# Mutating a nanobody against a heme-degrading domain protein

The target is a heme-degrading domain-containing protein from the Terrabacteria group.

Target sequence: MEQFVIDRAFIDRVTYALSLSAKHNVIGYELFLYGKTLLYYCDINLSIDKASWIERKRNSCIQFENSTLDLNIKNKGDLSEFYDKYGLNTEHYCLTPGSVPIFNEHNHCVGALTITGLTPEDDHRMALKVLGIEGGL

Starting nanobody, numbered sequentially along the chain: DVQLQASGGGSVQAGGSLRLSCVASQNIEDFLMMGWYRQVPGSQRERVALIGRRLAQYAGSVEGRFTISRDNAKNSIYLQMNNLKPEDSAVYYCRAADDDVYWGQGTQVTVSS

Predicted structure:
Amino acid sequence: MEQFVIDRAFIDRVTYALSLSAKHNVIGYELFLYGKTLLYYCDINLSIDKASWIERKRNSCIQFENSTLDLNIKNKGDLSEFYDKYGLNTEHYCLTPGSVPIFNEHNHCVGALTITGLTPEDDHRMALKVLGIEGGL
Amino acid sequence: DVQLQASGGGSVQAGGSLRLSCVASQNIEDFLMMGWYRQVPGSQRERVALIGRRLAQYAGSVEGRFTISRDNAKNSIYLQMNNLKPEDSAVYYCRAADDDVYWGQGTQVTVSS
């Protein structure tokens, strides 16, 4: 699992990579760290329904400390049972890919990077690419 | 084995308040989700309130009246129930989930009109 030193340089790198991604794509994103949204963006051309996925993807990613892609794959055959097991309200949670957890150097999940606006799988790959995690393609 | 001990039930008049407590035998930070379900005889248990790592969730029928909270130092969760109504009468169960699901024994809440 990729770990990060969460400092000013990390924030600057992620901010820059997000700005490049948003220049070339119609997306929305959120950088959520230590209980706070540090960066939030919605392209003016992004539909409102696509922007609405950010909170739900992030909530699931944080709750289970795993990407929503991995959660989706692991539970694809029985999503209803998974939601019931943890009592998840689908108004606040989803397993749609596009949110990736951020682990600090002590292996604690301290946040998530969330992308919306592309295909779910491409949202996930873009989040990995922004964080510099191998397999972001 | 995980033990969940629920307490704080009782009888009250409509409009009254009760506070339920649930003490776990292990560190509650190890659970992915904790909360309260309730059951009226002849019905399925229904979700009342759950608390995860960051978010609390409520059944629509109790939102604004009930508040779930946690105290990690006491290995406990609580349900503050205000403005109680006769339809809140039920057995209330504490529930926790990690890879498995655990239930406490119930505590009876009875609300008279």
């Amino acid at each position: 699992m990729e770990q990060f030193v969460i400092d000013r340089a990390f924030i600057d790198r992620v901010t820059y990579a997000l700005s490049l991604s948003a220049k070339h794509n119609v997306i929305g994103y959120e950088l959520f760290l230590y209980g706070k949204t540090l960066l939030y963006y919605c392209d003016i051309n992004l539909s409102i329904d696509k922007a609405s996925w950010i909170e739900r993807k992030r909530n699931s990613c944080i709750q289970f400390e795993n990407s929503t892609l991995d959660l989706n794959i692991k539970n694809k055959g029985d999503l209803s049972e998974f939601y019931d097991k943890y009592g998840l309200n689908t108004e606040h949670y989803c397993l749609t890919p596009g949110s990736v957890p951020i682990f600090n150097e002590h292996n604690h999940c301290v946040g998530a990077l969330t992308i919306t606006g592309l295909t779910p799988e491409d949202d996930h790959r873009m989040a990995l690419k922004v964080l510099g995690i191998e397999g972001g393609l | 084995d995980v033990q969940l001990q629920a307490s704080g039930g009782g009888s009250v008049q409509a409009g009254g308040s009760l506070r339920l407590s649930c003490v776990a035998s292990q560190n509650i930070e190890d659970f992915l989700m904790m909360g309260w379900y309730r059951q009226v005889p002849g019905s399925q248990r229904e979700r009342v309130a759950l608390i995860g790592r960051r978010l609390a969730q409520y059944a629509g029928s109790v939102e604004g009246r009930f508040t779930i909270s946690r105290d990690n130092a006491k290995n406990s969760i609580y349900l503050q129930m205000n403005n109680l109504k006769p339809e809140d009468s039920a057995v209330y169960y504490c529930r926790a989930a990690d890879d498995d699901v655990y239930w406490g024994q119930g505590t009876q809440v009875t609300v008279s009109s």

All structures and binding effects here are predictions, so experiments could show something different.

## CDR1 and CDR2 around target Q63

Round 1 makes L32R in the nanobody's CDR1, and predicted affinity is about the same. Arginine lies against target F64 and Y86 as leucine does, but its backbone no longer hydrogen-bonds to target Q63. New contacts from binder L55 and D98 may offset that loss. The starting design remains the template, the best so far.

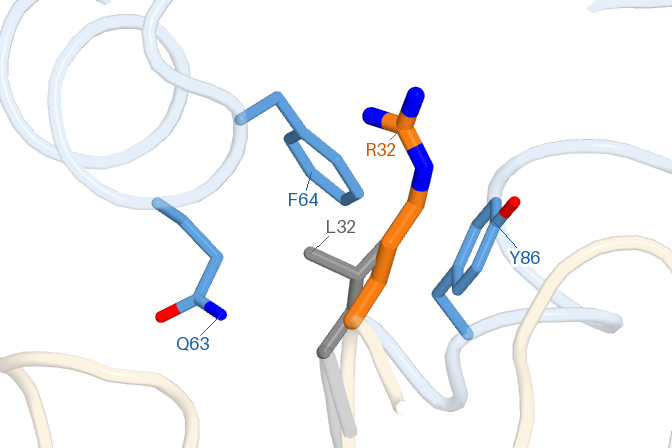
L32R beside target Q63, F64 and Y86, with the old side chain gray, the new one orange and target residues blue. These views use one predicted model apiece and draw its polar contacts as dashes; the description keeps to bonds found in a majority of the models.

Round 2 combines L32F with R53W and L55I in CDR2, and is predicted to bind far worse. Tryptophan cannot keep binder R53's salt bridge to target E65, but the variant has no reliable modelled placement, and no single mutation can be blamed.

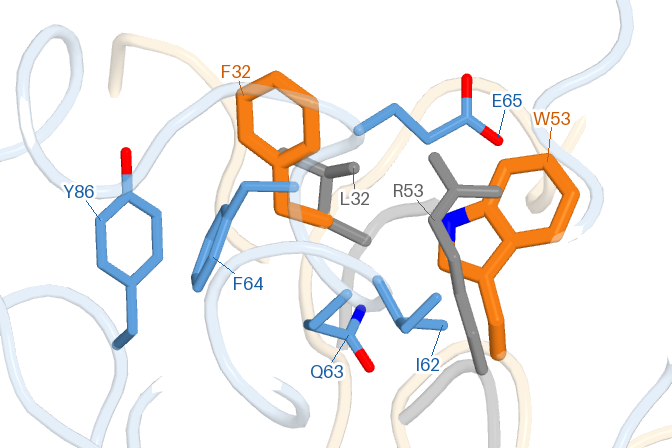
L32F and R53W near target Q63, F64, E65 and Y86.

Round 3 tries L32Q, which is computed to be favorable. Glutamine keeps leucine's backbone hydrogen bond to target Q63 and its packing against F64 and Y86, so the contacts do not explain the gain. This variant becomes the template.

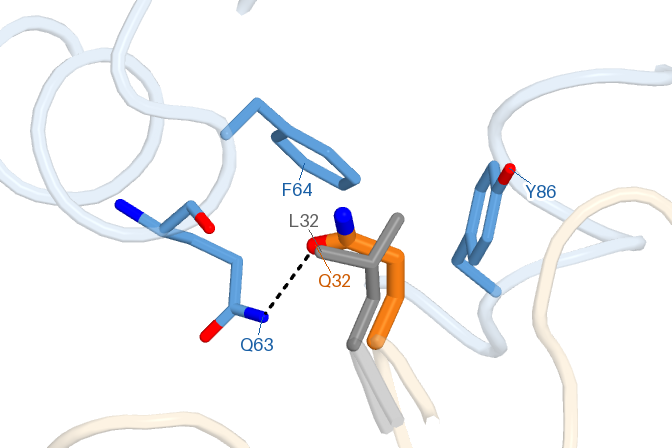
L32Q with target Q63, F64 and Y86.

## Between the target's Q63 helix and Y93 loop

Round 4 introduces Q57E in CDR2, leaving predicted affinity essentially unchanged. Glutamine's hydrogen bond to the target N89 backbone gives way to bonds with H92 and Y93, plausible donors for a carboxylate. Binder Q32 and R53 meanwhile lose contacts with target Q63, perhaps cancelling the benefit. The template keeps Q57.

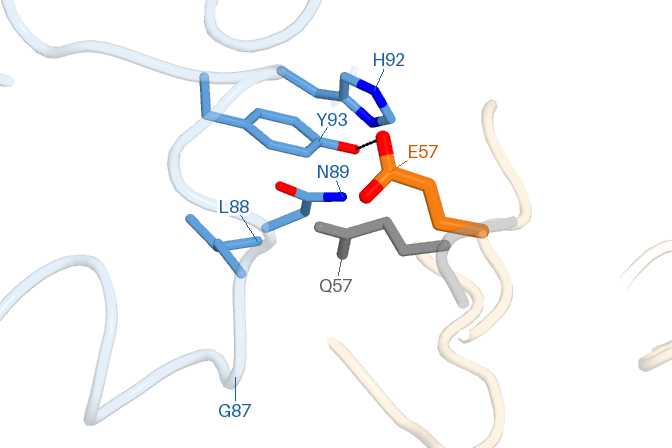
Q57E beside target N89, H92 and Y93.

In round 5, R53K in CDR2 is predicted to bind worse. Lysine keeps the hydrogen bond from its own backbone to target Q63, but loses arginine's bond to the Q63 backbone and its packing against Q63 and E65. Arginine's longer reach and broader tip probably suit this template, so it stays.

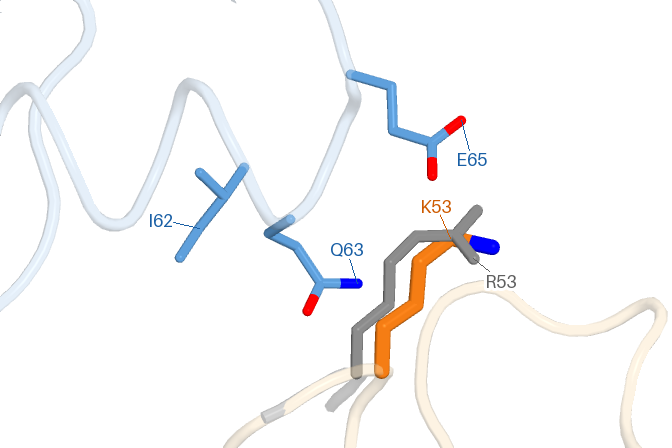
R53K near target I62, Q63 and E65.

Round 6 makes M33I in CDR1, and predicted affinity is lower. Methionine touches target Q63 and Y86, whereas the branched isoleucine touches Y86 and L88. Binder R54 also ends up near target R58, where like charges may repel. The template is unchanged.

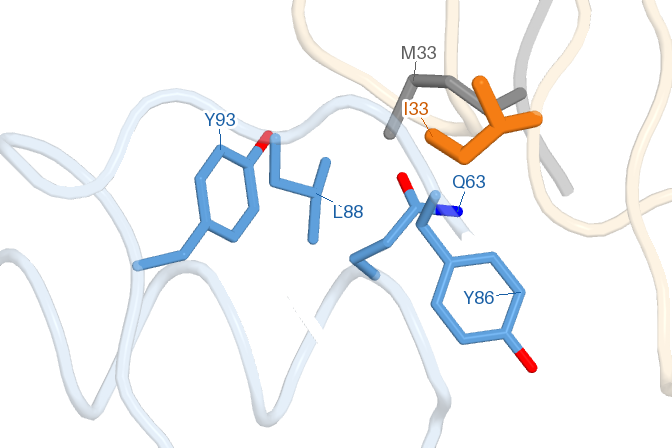
M33I among target Q63, Y86, L88 and Y93.

Round 7 brings M33I, R53K and Q57E together, and the combination scores above the template. Binder I33 now meets target Q63, F64 and Y86, K53 retains the packing against target Q63 and E65 that it loses alone, and E57 hydrogen-bonds to target H92 and Y93. Binder R54 adds bonds to target Q63 and the C109 backbone.

None of these mutations helps alone, which suggests that together they let the loops settle differently. All three are carried forward.

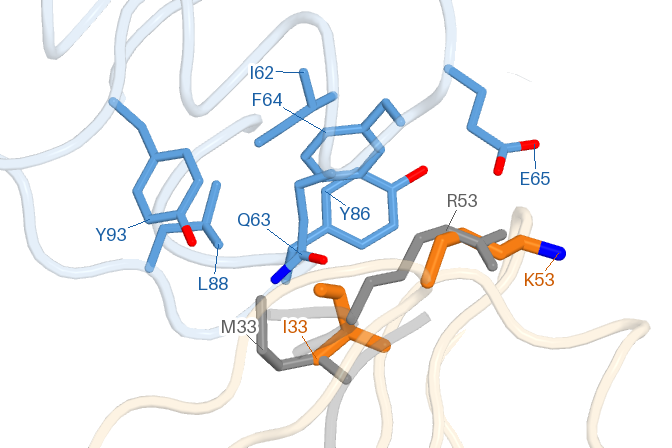
R53K and M33I with target Q63, F64, E65 and Y86.

## CDR3 at target D84 and K85

Round 8 tests R95Y in CDR3, which is computed to be unfavorable. Arginine hydrogen-bonds to the backbones of target D84 and K85. Tyrosine keeps only the K85 bond and leans against Y86. A positive side chain with several donors probably suits the carbonyls at this helix end better, and R95 stays.

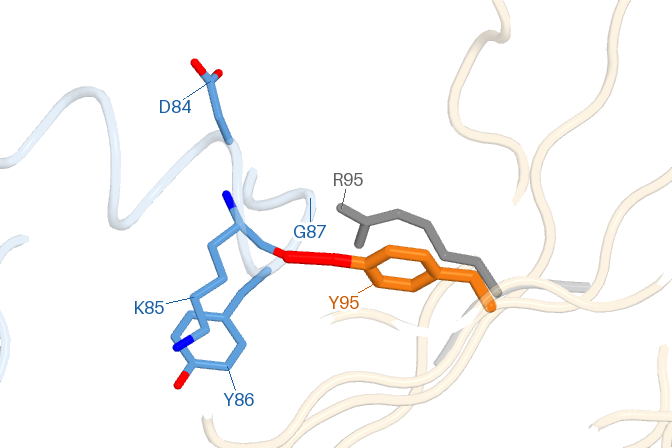
R95Y beside target D84, K85 and Y86.

## CDR2 facing target N59, I62 and Y93

With G52F, L55F and E57G in CDR2, round 9 scores far below the template. There, binder G52 grazes target Q63, L55 nestles among target N59, I62, Q63 and Y93, and E57 bonds to target H92 and Y93. The new rings may crowd this surface while glycine removes the carboxylate, but no dependable structure is available to separate these effects.

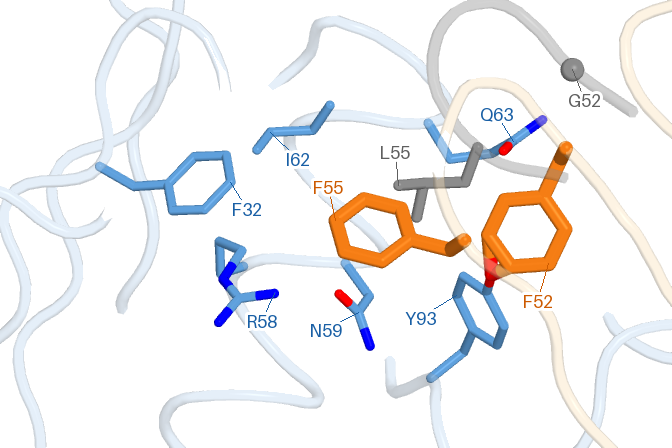
L55F and G52F near target N59, I62, Q63 and Y93.

Round 10 joins Q32K in CDR1 with L55R and A56P in CDR2, and predicted affinity is higher. Binder K32 still rests on target F64 and Y86 and regains the backbone bond to Q63. R55 gives up leucine's contacts, and P56, like alanine before it, makes no lasting contact.

Instead, binder R54 now occupies the surface that L55 leaves, hydrogen-bonding to target N59 and Y93 despite the nearby positive R58. Proline restricts the backbone and may help reposition the loop, though no mutation can be credited individually. All three enter the template.

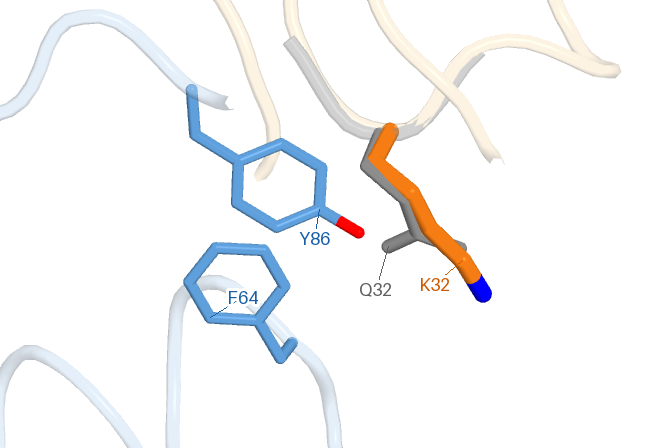
Q32K against target F64 and Y86.

Round 11 makes L50W, G52N and R54I in CDR2, and is predicted to bind far worse. Binder positions 50 and 52, previously in only faint contact, gain hydrogen bonds to the target G87 backbone and to Y93, respectively. Binder I54 covers the same residues as arginine but cannot bond to target N59 or Y93, and E57 loses its Y93 bond too. These polar losses may outweigh the gains, although the mutations are not tested separately.

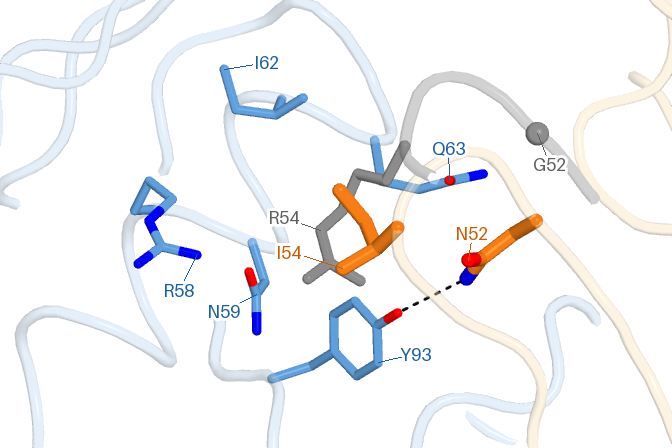
R54I and G52N with target N59, I62, Q63 and Y93.

In round 12, L50D and R54Y in CDR2, with D98Q in CDR3, are computed to be strongly unfavorable. The set puts a charge where binder L50 skims target Y86 and G87, replaces the arginine bonded to target N59 and Y93, and alters a residue whose backbone bonds to target Y86. The modelled complex is too uncertain to show which matters. The round 10 template stands.

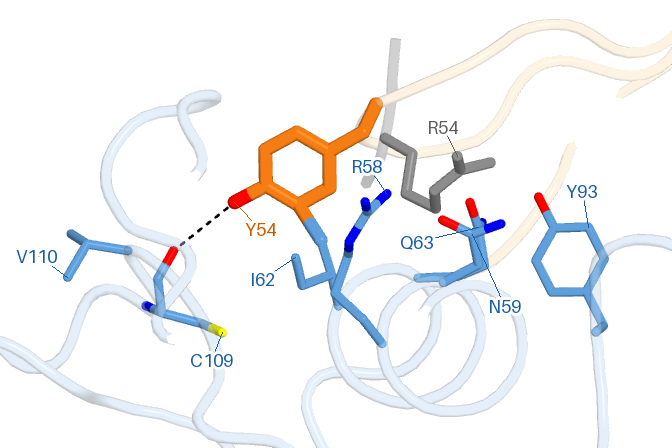
R54Y near target R58, N59, I62 and Y93.

## The loops around target Y86 and Q63

Round 13 tries I33F in CDR1, and predicted affinity is much lower. Isoleucine touches only target Y86, while phenylalanine also reaches Q63, F64 and L88. Binder R54 loses contact with target I62, but the contacts hardly explain so large a drop. The rigid ring may fit only with strain, so I33 stays.

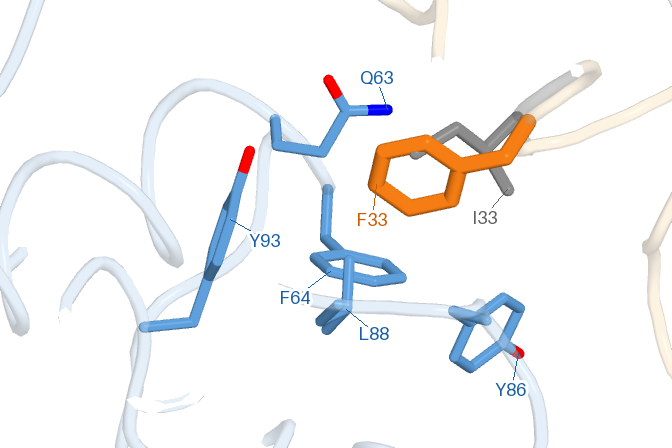
I33F among target Q63, F64, Y86 and L88.

Round 14 changes CDR3 with D98K, D100S and V101F, and scores far below the template. Before the change, binder D98 bonds through its backbone to target Y86, while V101 and, marginally, D100 touch target K85. A more positive loop may be repelled by that lysine, or the ring may be too bulky. Without a trustworthy placement, both remain guesses.

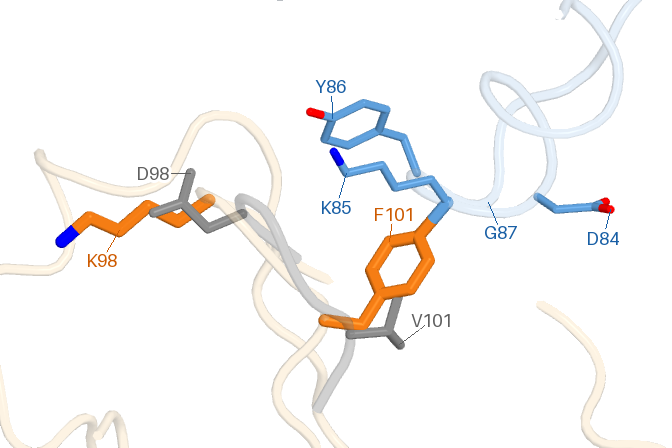
V101F and D98K beside target D84, K85 and Y86.

Round 15 makes K53L in CDR2, which is predicted to bind far worse. Lysine lies along target Q63 and E65, with its backbone bonded to Q63, while the leucine variant cannot be placed with confidence. A long, positive side chain probably complements the acidic E65 better than a branched hydrocarbon does.

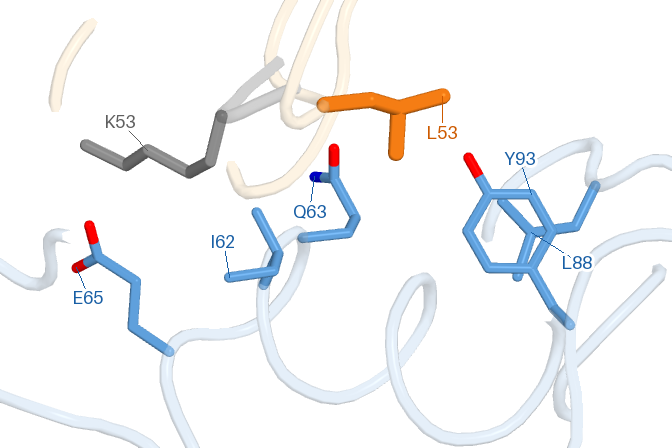
K53L laid onto the template's pose, near target I62, Q63 and E65.

## The whole interface

The best design comes from round 10 and is predicted to bind far better than the start, with a confidently modelled interface. Relative to the start, it carries L32K, M33I, R53K, L55R, A56P and Q57E.

Final sequence: DVQLQASGGGSVQAGGSLRLSCVASQNIEDFKIMGWYRQVPGSQRERVALIGKRRPEYAGSVEGRFTISRDNAKNSIYLQMNNLKPEDSAVYYCRAADDDVYWGQGTQVTVSS

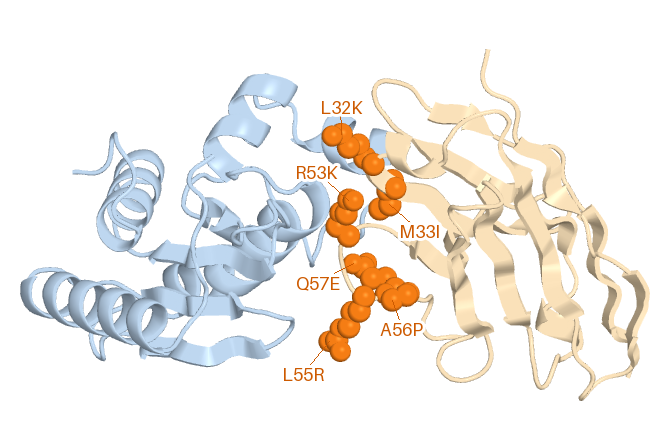
The final complex, with the target pale blue, the binder pale orange and side chains that differ from the start as orange spheres.

In CDR1, the predictions favor a long, polar side chain at binder position 32 over target F64 and Y86: glutamine, or lysine with its accompanying mutations, though arginine brings no gain. Position 33 suits a medium-sized hydrophobic residue against target Y86.

In CDR2, they favor a positive residue at 53 beside target Q63 and E65, and the best design uses R54 to bond with target N59 and Y93 and E57 to bond with Y93. Binder I33, K53 and E57 are favored as a set. In CDR3, the predictions support keeping R95 against the target D84 and K85 backbones, along with the acidic stretch whose backbone holds target K85 and Y86.

They argue against phenylalanine at 33, leucine at 53 and tyrosine at 95. Less directly, since those mutations come in groups, they also discourage replacing R54, enlarging G52 or removing CDR3's negative charges. Every variant that adds an aromatic ring has lower predicted affinity, so this surface appears to prefer well-placed hydrogen bonds and modest packing to extra bulk.